The target is an antibiotic biosynthesis monooxygenase from Pseudomonadota, and the binder is a helical minibinder of 84 residues. Every structure shown or described is a computer prediction, and each effect reflects a computed rating of the interface, with nothing measured.

Target sequence: MISRRTLIGWLALAPLLASAEENQQQAPKSDTAEQMYGLIGQLVAAPGKRDELASILINGIAGMPGCLSYIVSNDLQDDNALWVTEVWQSKAQHGASLSLDSVRQAIAKGRPLIAGFGQRVETLPLGGQGV

Starting binder: EITPPEADKKYGKPIKKLAKQFKKKSAEELAKELIKLIKENNISSNIRRYLLLMLYPDAVGKDKKGVEKWLKVIEIVEEEMRKQ

The two are predicted to dock like this:
């Protein structure tokens, strides 16, 4: 029975509203001064729409400032599900991306193709190849 | 249990009204209207997330601070529904 239902964010775009104080200054270009921000989330497409939804996300989200990695993957067990894995230089950079015209257009095109949402996890990336 | 496309048809009108008022209403007022709609219709968490995406275009397209308000609406709605 016991699953931890502590997953708070359900939208890849949502977690920026934690009311953190704005005391923090960005240190001069030190990797240890910026905290990376990660998101892992599942989208469920309408039947027959997974490929189209994936294409919209891949093409519409490319080239975002502060985005270190943005990977869209098919779920191998659910033919309608996609996983999106994101790594950002900072949570603030992720939040700023929501004002980009490319992101706005991708969400407008993709929204009608979404049949559901799965798990969503915020992470603190520690590094790795490609970041 | 309805799909997000069915939610467009069923809830499009009340969401469009909120979208037109997005600039004039506070995040708290917008969230209160959404919470009422969600509770009265027993809307699932999937459809809640979808309804919030339906408001997103007005958050981005009309006001530089609109995204911050939209994210605040999400926070208020999710906190209230978590209490349930």
């Amino acid at each position: 029975m016991i699953s931890r239902r502590t997953l708070i964010g359900w939208l890849a775009l949502a977690p920026l509203l934690a009311s953190a104080e704005e005391n923090q200054q960005q240190a001069p270009k030190s990797d240890t001064a910026e905290q990376m921000y990660g998101l892992i989330g599942q989208l469920v497409a309408a039947p027959g729409k997974r490929d189209e939804l994936a294409s919209i996300l891949i093409n519409g989200i490319a080239g975002m400032p502060g985005c270190l990695s943005y990977i869209v993957s098919n779920d191998l067990q659910d033919d309608n599900a996609l996983w999106v894995t994101e790594v950002w230089q900072s949570k603030a950079q992720h939040g700023a991306s929501l004002s980009l015209d490319s992101v706005r257009q991708a969400i407008a095109k993709g929204r009608p193709l979404i049949a559901g949402f799965g798990q969503r996890v915020e992470t603190l990336p520690l590094g790795g190849q490609g970041v | 249990e309805i799909t997000p496309p069915e939610a467009d048809k069923k809830y499009g009108k009340p969401i469009k009204k909120l979208a037109k008022q997005f600039k004039k209403k506070s995040a708290e007022e917008l969230a209160k209207e959404l919470i009422k709609l969600i509770k009265e219709n027993n809307i699932s968490s999937n459809i809640r997330r979808y309804l919030l995406l339906m408001l997103y275009p007005d958050a981005v397209g009309k006001d530089k601070k609109g995204v911050e308000k939209w994210l605040k609406v999400i926070e208020i709605v999710e906190e209230e529904m978590r209490k349930q």

The site centers on a helical stretch of the target that presents hydrophobic L98 and I107 among charged D101, R104 and R111. Beside it lie a strand carrying F117 and a loop around P15. The binder approaches mainly with helices 3 and 4. Each candidate is made from the best design so far, called the reference, and compared with it.

## Candidate 1: W70Y

Binder W70, in helix 4, only grazes target L98. What happens when W70Y puts a smaller aromatic ring there?

The candidate is expected to be a stronger binder and becomes the reference. Y70 rests against target L13 as the binder settles into a different position. Binder R49 picks up target I8, while several contacts with target W10 and F117 disappear. Tyrosine may fit this edge more easily, though the rearrangement makes the cause hard to locate.

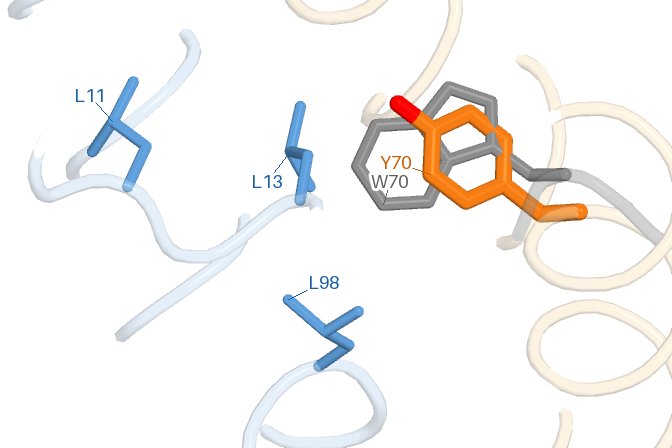
W70Y near target L11, L13 and L98, with the old side chain in gray, the new one in orange and target residues in blue. These views use one predicted model apiece and draw its polar contacts as dashes; the text goes by what most predictions agree on, which may be fewer bonds.

## Candidate 2: P57D and V67A

Binder P57, in helix 3, touches target A108, and V67, in helix 4, touches target L98 and S99. How does the design respond to P57D together with V67A?

A much stronger binder is expected, and both substitutions enter the reference. D57 lies against target R111 and forms a salt bridge with it, while A67 keeps the partners valine had. The binder moves, adding hydrogen bonds to target R104 and the backbone of F117 and G118, and giving up a few other contacts. The new charge pair is a plausible cause, as is removing a proline from a helix, but neither substitution is tested alone.

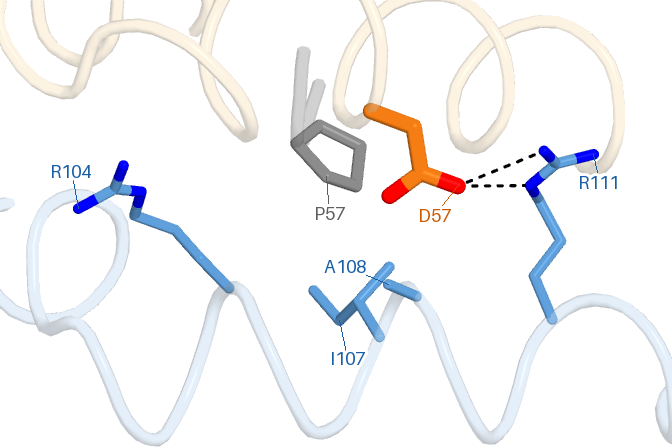
P57D with target R104, I107, A108 and R111.

## Candidate 3: Y56F

Binder Y56, in helix 3, nestles among target L98, R104 and I107 and hydrogen bonds to the L98 backbone. What follows when Y56F removes its hydroxyl?

This candidate is expected to be a much weaker binder and is set aside. F56 touches the same residues but cannot make the hydrogen bond. The binder also slips, so its G61 and K64 lose hold of target R104, and K64 leaves target S99. The hydroxyl probably fixes the ring in place and keeps nearby contacts aligned.

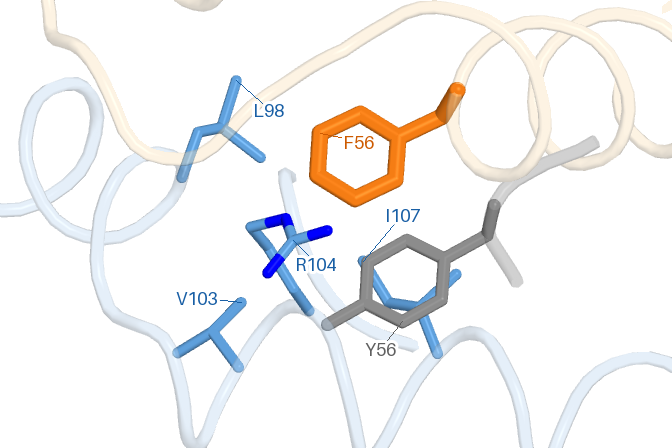
Y56F with target L98, V103, R104 and I107.

## Candidate 4: G66Y

Binder G66, in helix 4, makes no consistent contact with the target. Does G66Y change anything?

It is expected to give a stronger binder, which becomes the reference. Y66 also stays clear of the target, but nearby binder K64 gains a salt bridge with target D101. Replacing flexible glycine may steady the helix and help position that lysine, although this indirect effect is only an inference.

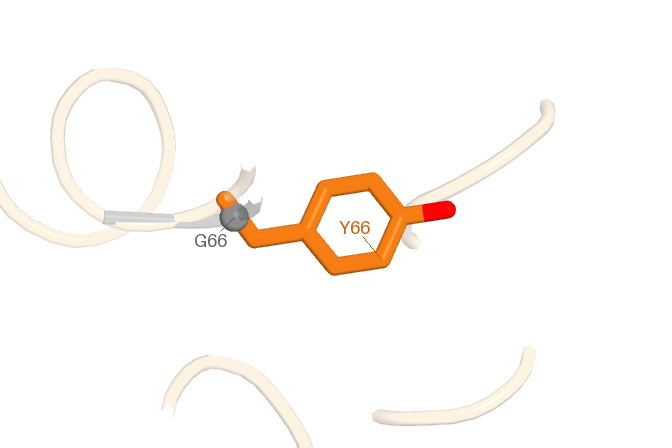
G66Y, with the old binder laid onto the new pose and no target residue close enough to draw.

## Candidate 5: K64R

Binder K64, in helix 4, lies against target S99 and R104 and pairs with D101. How does another positive side chain, introduced by K64R, compare?

The candidate is expected to bind about equally well, so the reference stays. R64 keeps those contacts, salt bridge included, but brings its charge close to target R104. As the binder adjusts, its E75 reaches target A20 and its D57 fits less closely against target R111. Either positive residue seems able to serve here.

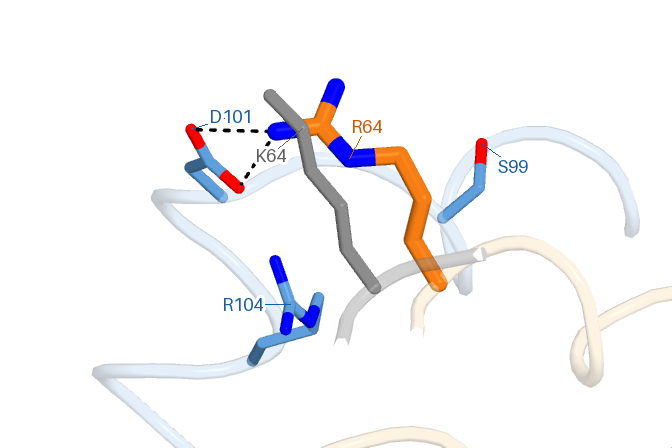
K64R with target S99, D101 and R104.

## Candidate 6: L52I

Binder L52 sits in helix 3 without regularly touching the target. What does the change in branching from L52I do?

Predicted binding is essentially unchanged, and the substitution is not kept. I52 has no lasting target partner either, though the binder repositions and its D57 loses some packing with target R111. A similar hydrophobic residue appears tolerable at this position.

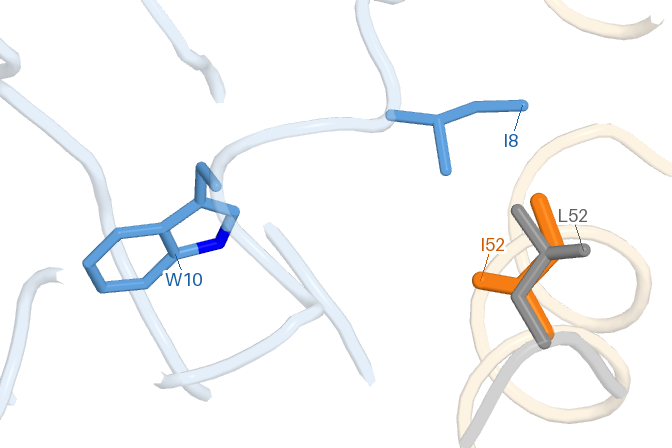
L52I with target I8 and W10.

## Candidate 7: L53A

Binder L53, in helix 3, sits against target R111 and F117. What is the effect of shortening it with L53A?

The result is expected to be a far weaker binder, and the reference stands. A53 still touches target R111 but no longer reaches F117, and the binder sits differently. Leucine likely fills the space between the target's helix and strand, which a methyl group cannot span.

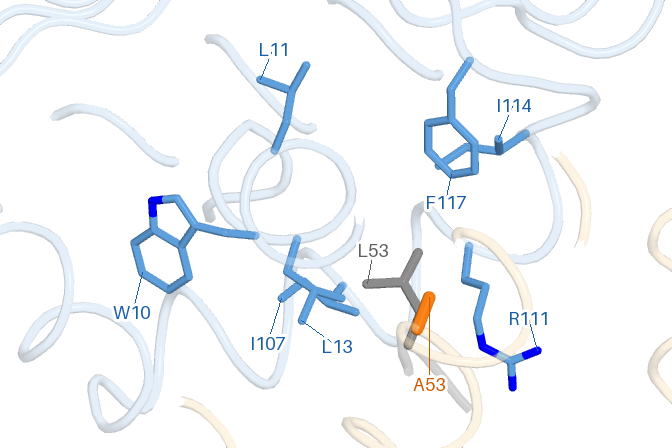
L53A with target W10, L11, L13, I107, R111, I114 and F117.

## Candidate 8: Y56P and E78Q

Binder Y56 contacts target L98, R104 and I107, whereas E78, in helix 4, has no regular partner in the reference. What comes of combining Y56P and E78Q?

This pair is expected to make a much weaker binder and is dropped. The prediction finds no reliable placement on the target, so new contacts cannot be read. Proline removes the ring and hydroxyl and may bend helix 3. That makes Y56P the likelier cause, though the share of E78Q is unknown.

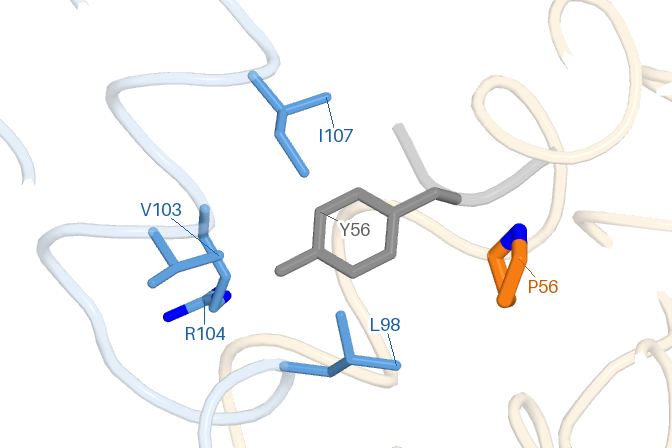
Y56P laid onto the earlier design's pose, with target L98, V103, R104 and I107.

## Candidate 9: S45I and G61Q

In binder helix 3, S45 has no persistent target contact, and the backbone of G61 hydrogen bonds to target R104. How do the larger side chains of S45I and G61Q fare?

A far weaker binder is expected, and neither is retained. I45 remains out of contact. Q61 keeps the backbone bond and adds packing and another hydrogen bond with target R104, yet the binder moves and its K64 ends up near that arginine's like charge. Repulsion or a strained helix end might contribute, but the contacts do not clearly explain the loss or separate the two substitutions.

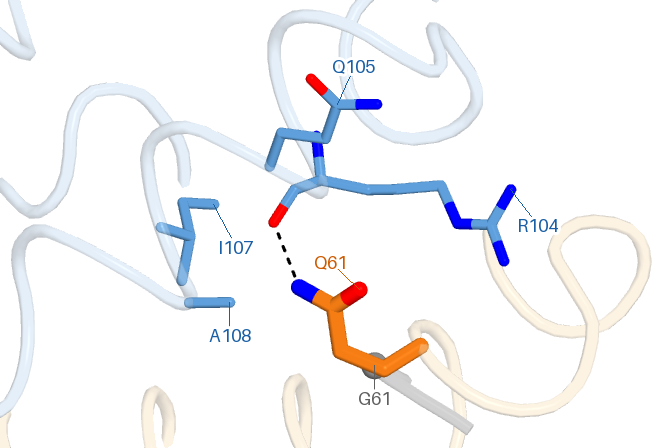
G61Q with target R104, Q105, I107 and A108.

## Candidate 10: L53A and Y70P

Binder L53 touches target R111 and F117, and Y70 now leans on target L98. What happens with L53A and Y70P together?

The reference remains, because this candidate is expected to be a much weaker binder. No dependable bound arrangement emerges. L53A is already costly alone, and a proline within helix 4 may add distortion while removing an aromatic contact.

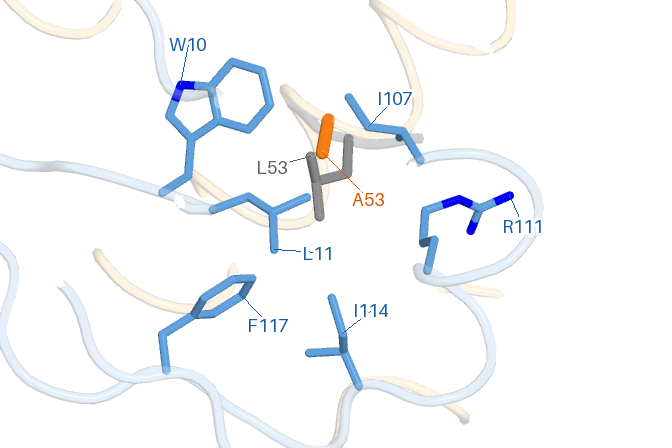
L53A laid onto the earlier design's pose, with target W10, L11, I107, R111, I114 and F117.

## Candidate 11: Y56D

Binder Y56 lies beside positively charged target R104, as well as L98 and I107. What does a negative charge from Y56D do there?

It is expected to produce a far weaker binder and is not adopted. The model cannot place this candidate with confidence. Aspartate is probably too short to reproduce the hydrogen bond to the target L98 backbone, and its charge suits the hydrophobic neighbors poorly.

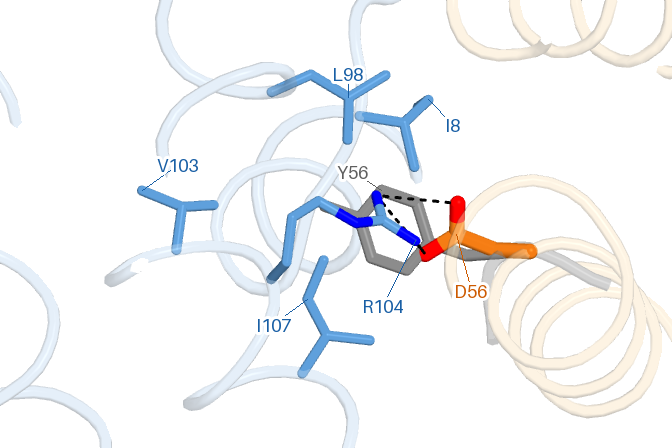
Y56D with target I8, L98, V103, R104 and I107.

## Candidate 12: Y56Q and V60E

Binder Y56 meets target L98, R104 and I107. A turn along helix 3, V60 touches target R104 and hydrogen bonds to it through the backbone. How do Y56Q and V60E perform together?

The candidate is expected to be a much weaker binder, leaving the reference in place. Q56 keeps only target I107, and E60 finds no stable partner. The displaced binder gains some contacts with target R104, A108 and R111, but its K64 lets go of target S99, D101 and R104. Losing tyrosine fits the earlier results, while the cost of V60E alone is unresolved.

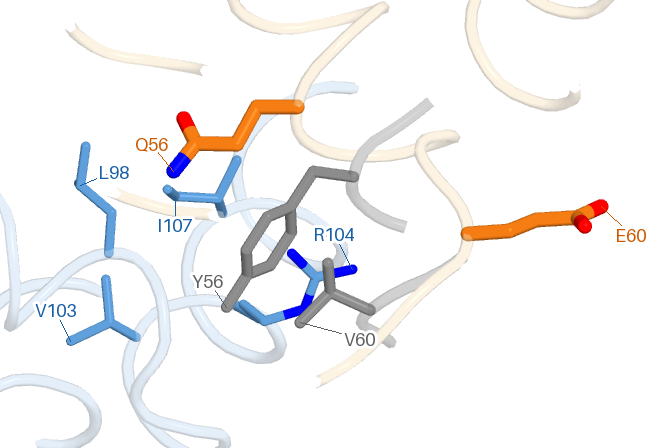
Y56Q and V60E with target L98, V103, R104 and I107.

## Candidate 13: D57Y

Binder D57 rests on target R111 and forms a salt bridge with it. What changes when D57Y brings in an uncharged ring?

Expected binding is much weaker, so aspartate stays. Y57 touches target A108 instead, and binder Y50 and M54 also lose their packing with target R111. New contacts from binder Y70 and I74 to target L16 do not compensate. Aspartate may hold the arginine where its neighbors can enclose it.

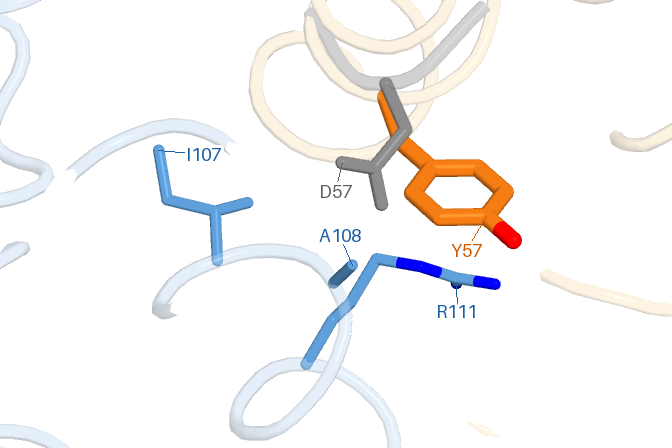
D57Y with target I107, A108 and R111.

## Candidate 14: P4Y

Binder P4, in helix 1, touches target A115. What does the larger side chain from P4Y bring?

The candidate is expected to be neither a stronger nor a weaker binder, and it is not carried forward. Y4 spreads across target I114, A115, G116 and F117. These extra contacts yield no clear gain, perhaps because they are shallow and peripheral.

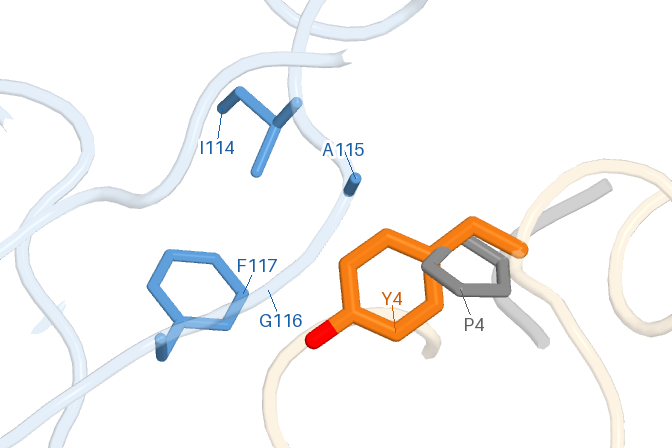
P4Y with target I114, A115, G116 and F117.

## Candidate 15: K64M

Binder K64 touches target S99 and R104 and makes a salt bridge with D101. How does K64M, similar in length but neutral, compare?

A weaker binder is expected, so lysine is retained. M64 touches all three residues but cannot form the salt bridge. The binder shifts, its P4 gaining target I114 while its R49, L53 and V60 lose contacts with target G118, F117 and R104, respectively. Since arginine is tolerated, positive charge seems to be the useful feature.

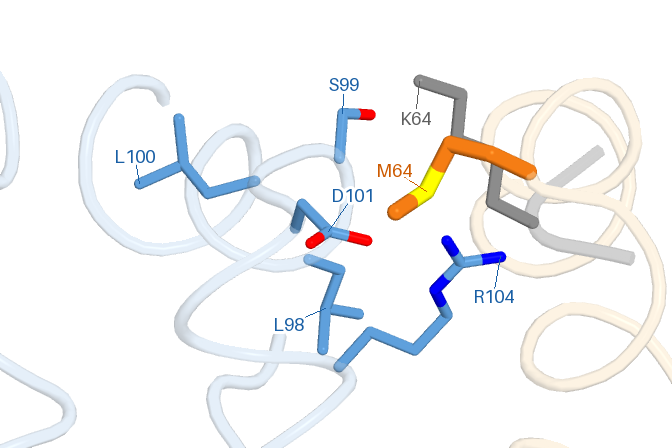
K64M with target L98, S99, L100, D101 and R104.

## Candidate 16: R82K

Binder R82, late in helix 4, only brushes target L17 and S19. What is the effect of R82K?

Binding is expected to stay about the same, and the reference is unchanged. K82 just skims target E21, while binder I74 gains contacts with target L16 and L17. This outlying position seems to contribute little with either residue.

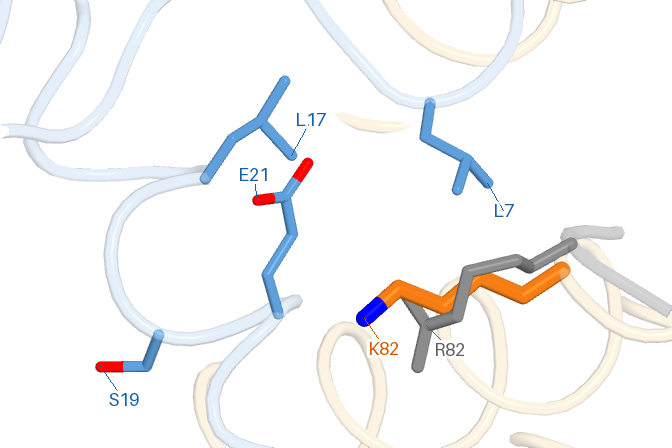
R82K with target L7, L17, S19 and E21.

## What the predictions favor

The best design is candidate 4, carrying W70Y, P57D, V67A and G66Y. Its interface is predicted with confidence, and it is expected to be a much stronger binder than the starting design.

Final binder: EITPPEADKKYGKPIKKLAKQFKKKSAEELAKELIKLIKENNISSNIRRYLLLMLYDDAVGKDKKYAEKYLKVIEIVEEEMRKQ

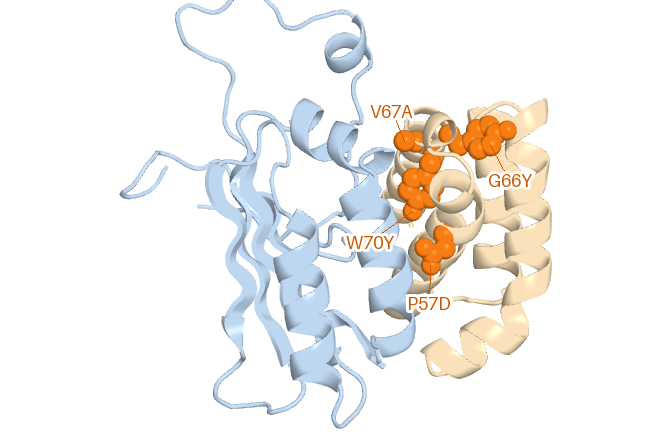
The final complex, with the target in pale blue, the binder in pale orange and side chains that differ from the start as orange spheres.

The predictions favor an interface built on binder helix 3. Position 56 calls for tyrosine, with its ring among target L98, R104 and I107 and its hydroxyl bonded to the L98 backbone. Position 53 favors a hydrophobic side chain long enough to reach target F117, such as leucine. Position 57 favors aspartate facing target R111, which binder D8, Y50 and M54 also engage. Binder N46 and R49 bond to the backbone of the target's strand, and the backbone at V60 and G61 holds target R104.

In binder helix 4, the predictions favor lysine or arginine at 64 to pair with target D101. Tyrosine is preferred to tryptophan at 70 and to glycine at 66, the latter without a direct contact. Alanine at 67 is compatible with the site, though its own contribution is unknown.

The changes to avoid are replacing binder Y56, trimming L53 to alanine and removing the charge at 57 or 64. New prolines within these helices and the S45I and G61Q pair also look unfavorable, although they are tested only in combination. Extra contacts alone, as at binder position 4, do not ensure stronger predicted binding.